The target was a thioredoxin-like fold domain-containing protein from Planctomycetota.

Target sequence: MIIEIFGKQDCKLCESAKKKITHFLQKWDVKGNVQVVFRDMETEEGAAEGDFFDVFEIPSVLLKEDRDSVVARWDGQAPPSDELQRRLCA

Starting antibody Fv, numbered sequentially along each chain (H: heavy, L: light, target residues unprefixed): VH: DVQLQESGPGLVKPSQSLSLTCTVTGYSLTRNAYANWIRQFPGNKLEWMGYITSKGTTEYNPSLKSRISITRDTSKNQFFLQLNSVTTEDTATYYCAIMSVLGNYWGQGTLVTVSA VL: DIVLTQSPTIMSVSPGEKVTLTCSASSSVLPARMYWYQQKPGSSPKVWIYSASNLASGVPARFSGSGSGTSYSLTISSMEAEDAASYFCLQSREVPWTFGGGTKLELK

Folding the sequences together gives this model.
């Protein structure tokens, strides 16, 4: 499982989303089973990834089975903890 | 270094169509963004008119219903407003604006007066 | 339609005073979809705060933004003469996107 977080460096909501996700992965003891990737939209690589996955606002969070398989997404917000827990801790 | 420039006629007669062009430099219209038309009436009230996206998807203010059309030409990096059947109530300063995750950029605005 | 209410319409403030401008929404808006614009006479609106709390490039550190749900604010910690302008909020949570009616901030 991969969690992709789209954002940029001076984004308070993006930093809050990263902190919440990291906190819950650690609290649920699933950190070793989930790769967390931050995509900086101010970089060429991050912007290209965001364009491919139709990211129009930040933060946007994609839960992926692999590089191309999106199983859930939350645009303009962090995932609600109960939704994320249900998908990662089932 | 992202710049937007509105262009078009400043005077339009009632019942005719208003046509404006937004020319964009420093930001490709093929990138994910909302390319908007916004107008400001005498008295400073702002009204969002609609947008077109990098995928050609449009959304319009219901108050403008079927008399508005927003289009683009990505090879020229331009997007366009057409407002049909104008009245004196359409007299306003018209702005183009790009709203993206990278930034929020506005043109200088162009005054359009609808008068006989 | 989400209605954004900014009150008062005009606010007069002395140099150095703390200023708080408010934007109330008729229904919930995500902070990521809330913007503030500054506009001076003869100029286009300029984005001042995006995503409710992020300062746009070049905006002085005395400005801040906050809020969630239906209540949002822009704060100036110490009023400067150059801060006199009209301020508008915008929501992009749903179509039609809507602006507040604006607050004209004047230097006393």
């Amino acid at each position: 499982m991969i969690i992709e977080i789209f954002g940029k460096q001076d984004c308070k909501l993006c930093e809050s989303a990263k902190k919440k996700i990291t906190h819950f992965l650690q609290k649920w003891d699933v950190k070793g089973n989930v790769q967390v990737v931050f995509r900086d939209m101010e970089t060429e690589e991050g912007a290209a990834e965001g364009d491919f996955f139709d990211v129009f606002e930040i933060p946007s969070v994609l839960l992926k089975e692999d590089r191309d398989s999106v199983v859930a997404r939350w645009d303009g917000q962090a995932p609600p903890s109960d939704e994320l827990q249900r998908r990662l801790c089932a | 270094d992202v710049q937007l420039q509105e262009s078009g006629p400043g005077l339009v007669k009632p019942s005719q169509s208003l046509s404006l062009t937004c020319t964009v430099t420093g930001y490709s219209l093929t990138r994910n963004a909302y390319a908007n038309w916004i107008r400001q009436f005498p008295g400073n009230k702002l009204e969002w008119m609609g947008y077109i996206t990098s995928k050609g998807t449009t959304e319009y203010n219901p108050s403008l219903k079927s008399r508005i059309s927003i289009t683009r030409d990505t090879s020229k990096n331009q997007f366009f407003l057409q407002l049909n059947s104008v009245t004196t109530e359409d007299t306003a300063t018209y702005y183009c604006a790009i709203m993206s995750v990278l930034g929020n950029y506005w043109g200088q605005g162009t005054l359009v007066t609808v008068s006989a | 339609d989400i209605v954004l209410t900014q009150s008062p319409t005009i606010m007069s403030v002395s140099p150095g005073e703390k200023v708080t401008l408010t934007c109330s929404a008729s229904s919930s808006v995500l902070p990521a979809r809330m913007y503030w614009y500054q506009q001076k006479p003869g100029s286009s609106p300029k984005v001042w705060i995006y995503s409710a709390s992020n300062l746009a490039s070049g905006v002085p550190a005395r400005f801040s933004g906050s809020g969630s749900g239906t209540s949002y604010s822009l704060t100036i910690s110490s009023m400067e003469a150059e801060d006199a302008a009209s301020y508008f909020c915008l929501q992009s949570r749903e179509v039609p996107w809507t602006f507040g009616g604006g607050t004209k901030l004047e230097l006393k």

All structures and effects came from comparing computer-predicted interfaces, and none was measured.

The first mutant, L to I at position H:102 in CDR-H3, was about as likely to bind as the starting design, by the model. Both isomers lay against M41 and E42, suggesting that this loop patch was indifferent to where the side chain branched. The starting design remained the running best.

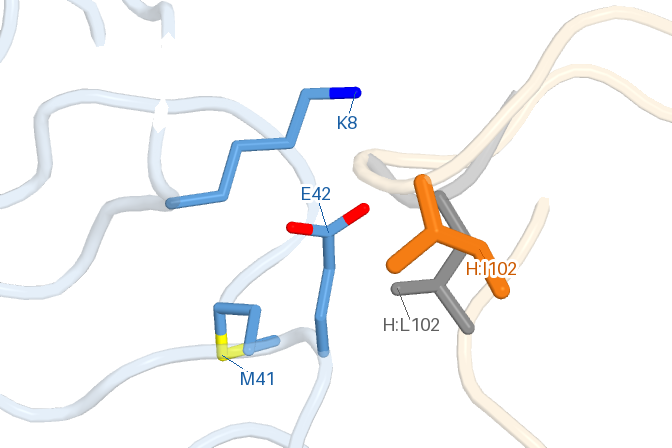
L to I at H:102 beside K8, M41 and E42, with the old side chain gray, the new one orange and target residues blue. Dashes in these pictures mark polar contacts in a single prediction; only those that persist from model to model count as bonds in the text.

Combining S to K at H:54, S to A at H:100 and P to G at L:31 left predicted binding about the same. H:S54 had only grazed F56, whereas the lysine formed a salt bridge with D54 and a hydrogen bond to the D51 backbone. The glycine gave up most of the proline's contact with L13, H:100 stayed off the target, and H:N32 shifted its packing from D51 to D54. Gains and losses may have cancelled, and none of the changes was kept.

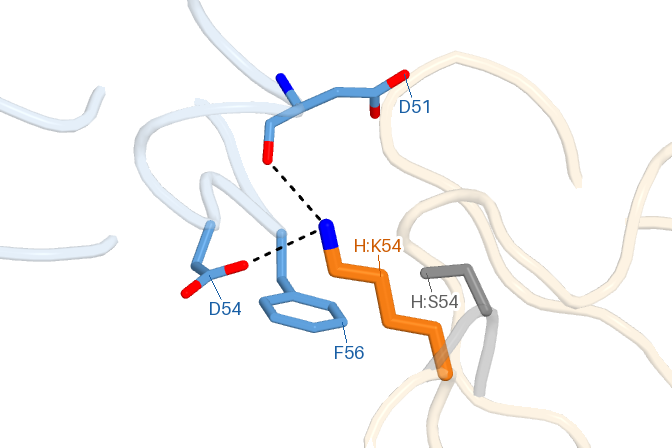
S to K at H:54, with D51, D54 and F56.

The calculation was indifferent to M to I at H:99. Neither side chain at this CDR-H3 position made lasting contact with the target, and the running best stood.

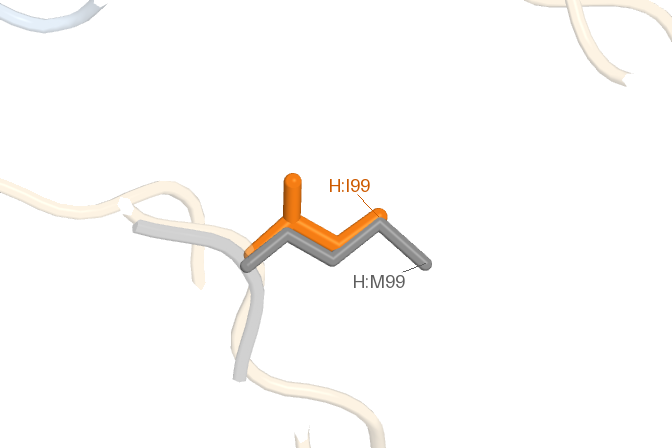
M to I at H:99, with no target residue close enough to draw.

N to D at H:32 in CDR-H1 was disfavored by the calculation. The asparagine had rested against D51 and F56 and made hydrogen bonds with D51 and the V55 backbone. Aspartate kept the packing but lost those bonds and brought a negative charge close to D51 and D54. Repulsion and the loss of the amide donor probably both contributed.

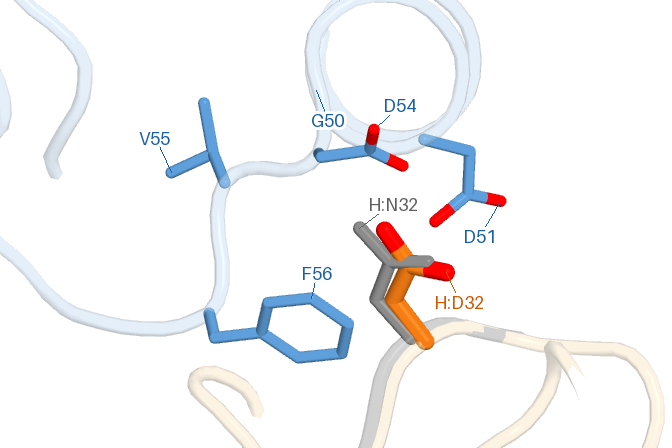
N to D at H:32, with G50, D51, D54, V55 and F56.

With P to L at L:31 in CDR-L1, the design was expected to bind about as well as the running best. Leucine covered the helical residue L13 as proline had, trading one nonpolar contact for another, and was not adopted.

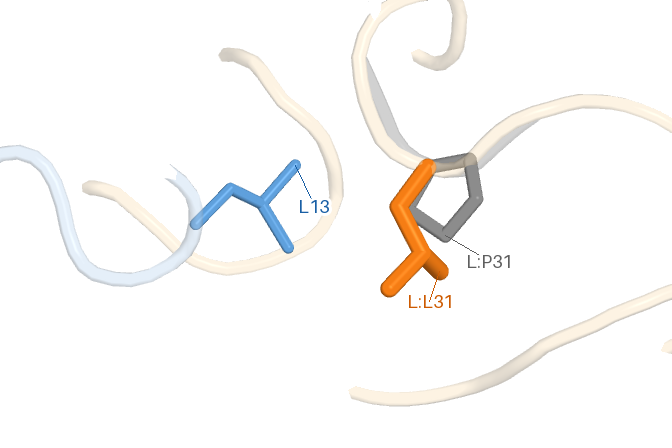
P to L at L:31, with L13.

S to F at L:53 in CDR-L2 also made no appreciable difference to the prediction. The serine had just brushed K12, while the ring lay against K12 and L13. This added contact with the helix brought no evident benefit, so serine stayed.

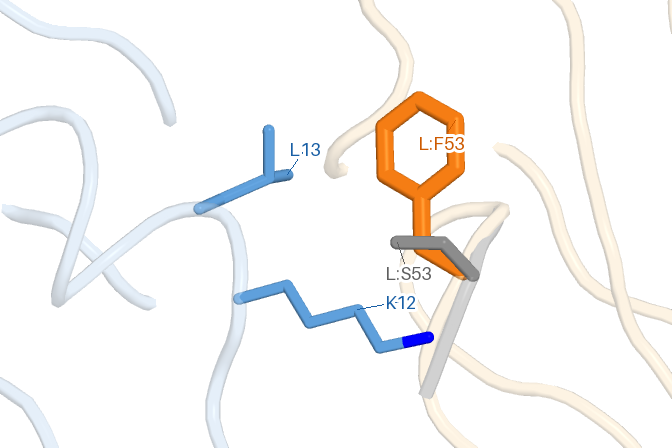
S to F at L:53, with K12 and L13.

A mutant carrying A to R at L:32 was less likely to bind, by the model. The alanine had sat against G76, and with arginine the antibody could not be placed reliably. A close approach to a glycine-containing loop may have left too little room for a long, charged side chain.

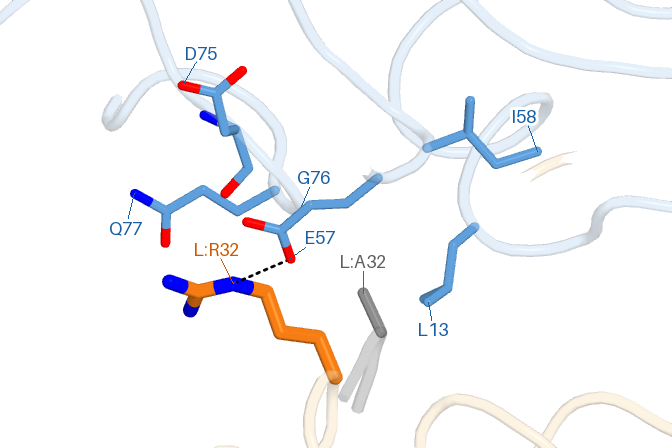
A to R at L:32, with L13, E57, I58, D75, G76 and Q77.

Together, N to Q at H:32, K to G at H:55 and V to I at H:101 gave an expected weaker binder. Its binding geometry was uncertain. The changes lengthened the hydrogen-bonding amide at H:32, removed the lysine that paired with D54, and enlarged a valine nestled among M41, F56, E57 and I58. Any of them could have been responsible.

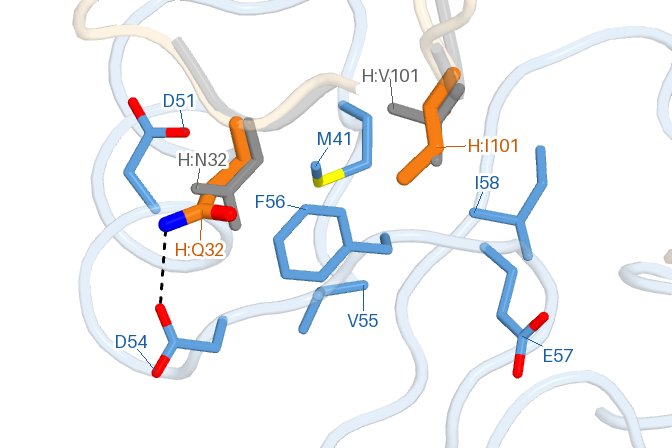
V to I at H:101 and N to Q at H:32, with M41, D51 and D54 through I58.

R to Q at L:93 in CDR-L3 was strongly favored by the calculation and became the running best. Neither residue touched the target consistently, but L:R33, already paired with E57, gained a hydrogen bond to the D75 backbone. Removing a positive charge may have let that arginine settle more favorably, although the contacts did not fully explain so large an effect.

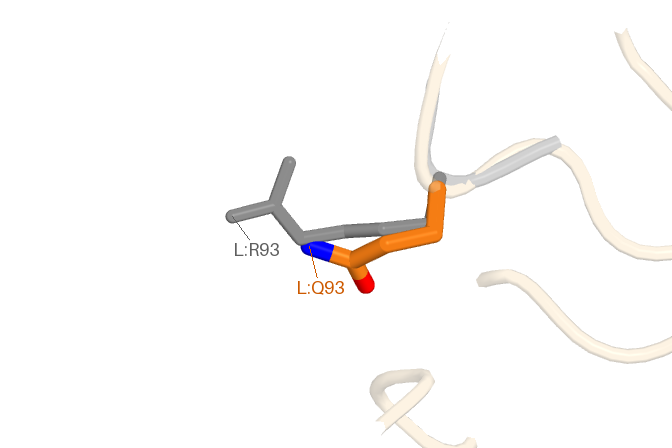
R to Q at L:93, with no target residue close enough to draw.

Against this new running best, M to I at H:99, S to A at H:100 and Y to S at L:50 jointly produced an expected stronger binder. All were carried forward. The heavy-chain positions remained out of contact. The framework tyrosine had leaned on K8 and hydrogen-bonded to it, whereas serine did neither, and the backbone of H:V101 also lost its bond to K8. These bonds were thus dispensable, but the contacts did not account for the gain, and no single change could be credited.

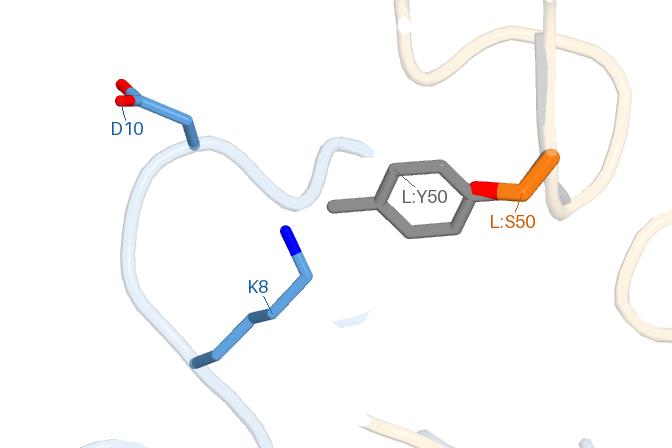
Y to S at L:50, with K8 and D10.

The combination of R to W at H:31, S to E at H:54 and S to T at L:51 was far less likely to bind, by the model. No dependable complex emerged. Tryptophan removed a salt bridge with D51, and glutamate added negative charge near the same acidic patch, both plausible liabilities. Threonine replaced a serine at the fringe of L13 and I58. Their separate effects were unresolved.

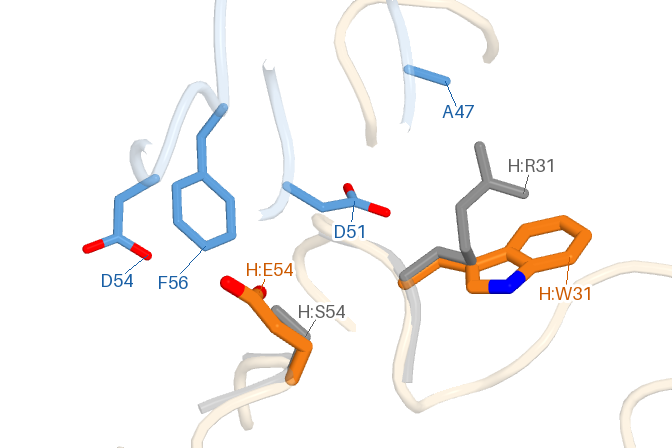
R to W at H:31 and S to E at H:54, overlaid on the earlier design's pose, with A47, D51, D54 and F56.

The calculation strongly disfavored N to Y at H:32. In the running best, this asparagine hydrogen-bonded to the backbone of G50, D51 and V55, where a helix gave way to a loop. Tyrosine lay against V55 and F56 but made none of these bonds, suggesting that aromatic packing could not replace a compact amide.

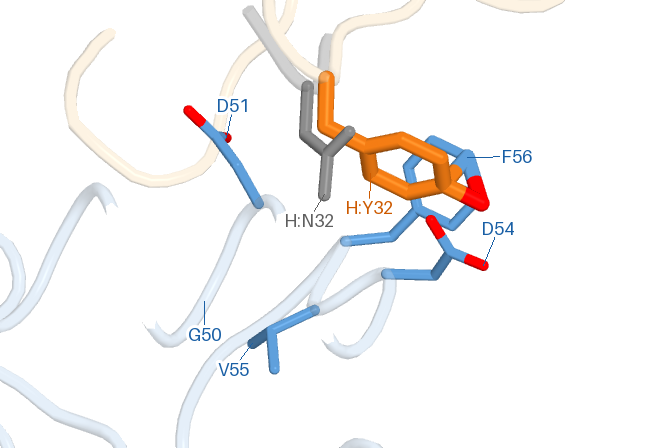
N to Y at H:32, with G50, D51, D54, V55 and F56.

Made alone, P to G at L:31 left the likelihood of binding essentially unchanged in the model. Contact with L13 dwindled, while L:N54 came to rest against C11. Since proline, leucine and glycine had fared alike, covering L13 from this position appeared to matter little. Proline was retained.

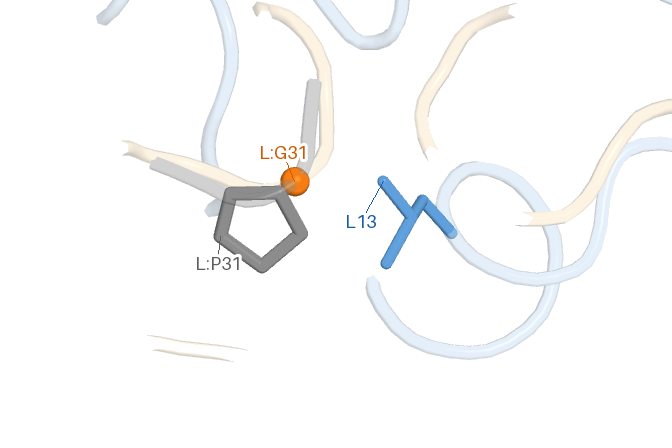
P to G at L:31, with L13.

A mutant with Y to N at H:34, L to R at H:102 and S to L at L:53 was expected to be a much weaker binder. Its placement on the target was unreliable. The changes removed an aromatic partner of F56, put a charged side chain where leucine had met M41 and E42, and enlarged a residue near K12. Because phenylalanine had been tolerated at L:53, the heavy-chain changes were the likelier causes, though neither was tested alone.

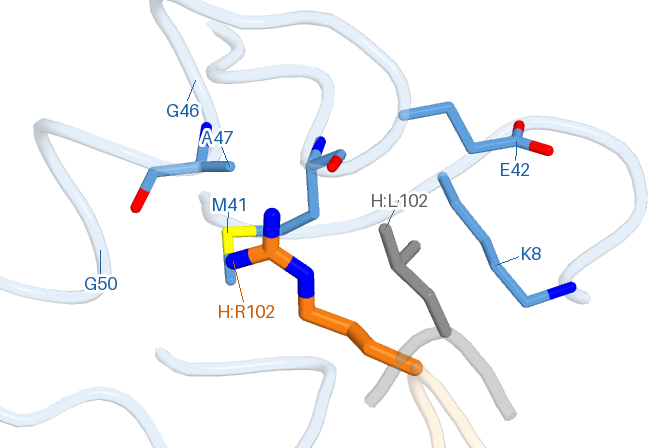
L to R at H:102, overlaid on the earlier design's pose, with K8, M41, E42, G46, A47 and G50.

S to F at L:51 in CDR-L2 made the design more likely to bind, by the model, and joined the running best. The serine had hardly reached L13 and I58, whereas phenylalanine settled against I58. The ring probably helped bury this nonpolar loop residue, which H:V101 also contacted.

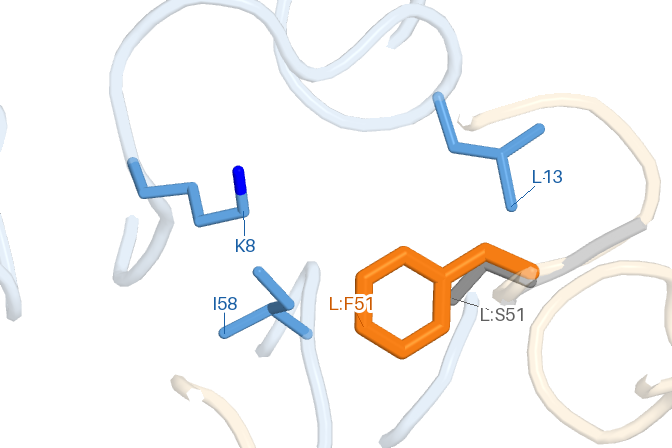
S to F at L:51, with K8, L13 and I58.

Retested on this background, N to D at H:32 again gave an expected weaker binder. Aspartate kept its main-chain hydrogen bond to D51 and its packing with D51 and F56. However, it lost the side-chain bonds to the G50, D51 and V55 backbone and again sat near the like charges of D51 and D54. Preserving the shape was apparently insufficient.

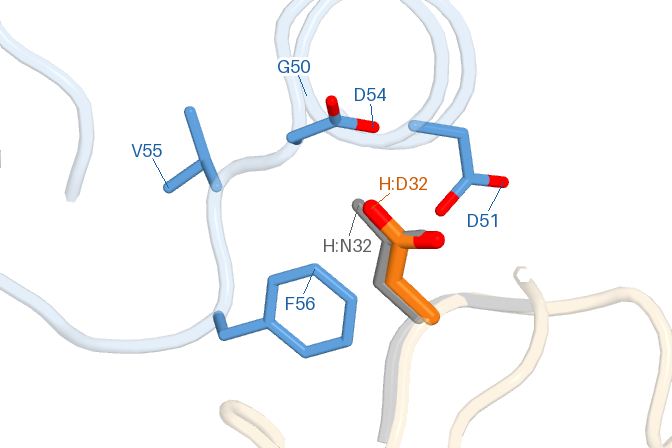
N to D at H:32, with G50, D51, D54, V55 and F56.

N to Y at H:32, on the same background, was heavily disfavored by the calculation. This time the ring lay against M41, A47 and D51 and hydrogen-bonded to the A47 backbone, while H:K55 gained a salt bridge with D51 and contact with F56. In both placements tyrosine forfeited the asparagine's hydrogen bonds, and the new contacts apparently did not compensate.

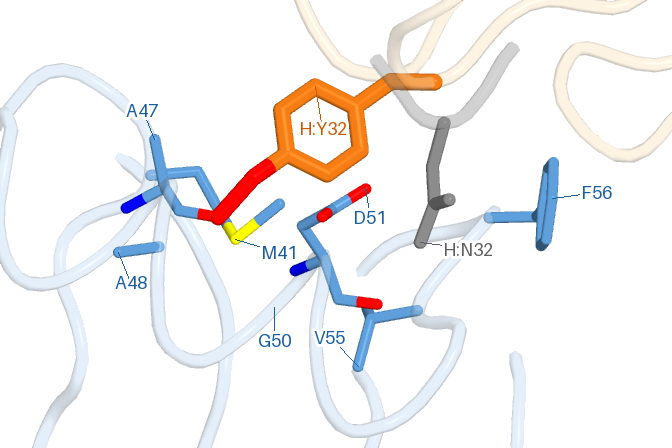
N to Y at H:32, with M41, A47, A48, G50, D51, V55 and F56.

The best design overall carried M to I at H:99, S to A at H:100, Y to S at L:50, S to F at L:51 and R to Q at L:93. It had a confidently modelled interface and was expected to be a much stronger binder than the start.

Final sequence: VH: DVQLQESGPGLVKPSQSLSLTCTVTGYSLTRNAYANWIRQFPGNKLEWMGYITSKGTTEYNPSLKSRISITRDTSKNQFFLQLNSVTTEDTATYYCAIIAVLGNYWGQGTLVTVSA VL: DIVLTQSPTIMSVSPGEKVTLTCSASSSVLPARMYWYQQKPGSSPKVWISFASNLASGVPARFSGSGSGTSYSLTISSMEAEDAASYFCLQSQEVPWTFGGGTKLELK

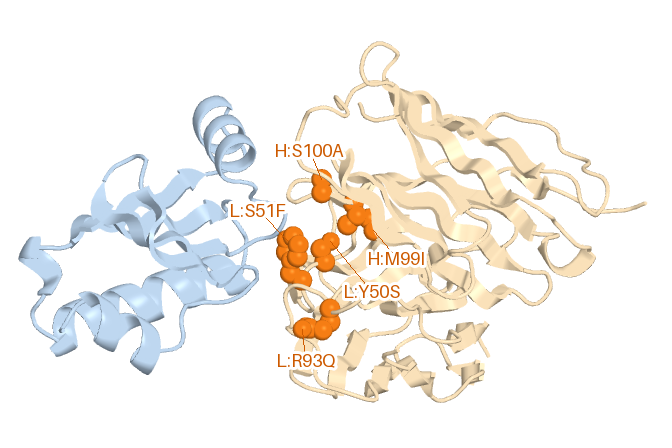
The final complex, with the target pale blue, the binder pale orange and side chains differing from the start as orange spheres.

The predictions favored a binder that enclosed the nonpolar loop residues F56 and I58 and complemented the acidic residues around them. H:Y34, H:T53 and H:V101 surrounded F56, an aromatic ring at L:51 covered I58, and leucine or isoleucine at H:102 suited M41 and E42. The clearest preference was for asparagine at H:32, a small, neutral hydrogen-bond donor to the backbone of G50, D51 and V55. Positive side chains at H:55 and L:33 paired with D54 and E57. Alanine was preferred to arginine at L:32, facing G76, as was glutamine at L:93, off the contact surface. Extra contact with K12 and L13 offered little, and hydrogen bonds to K8 were expendable. The calculations argued against negative charge beside D51 and D54, against bulk at H:32 or L:32 and, less certainly because the changes came in groups, against replacing the residues that gripped F56, M41 and the acidic patch.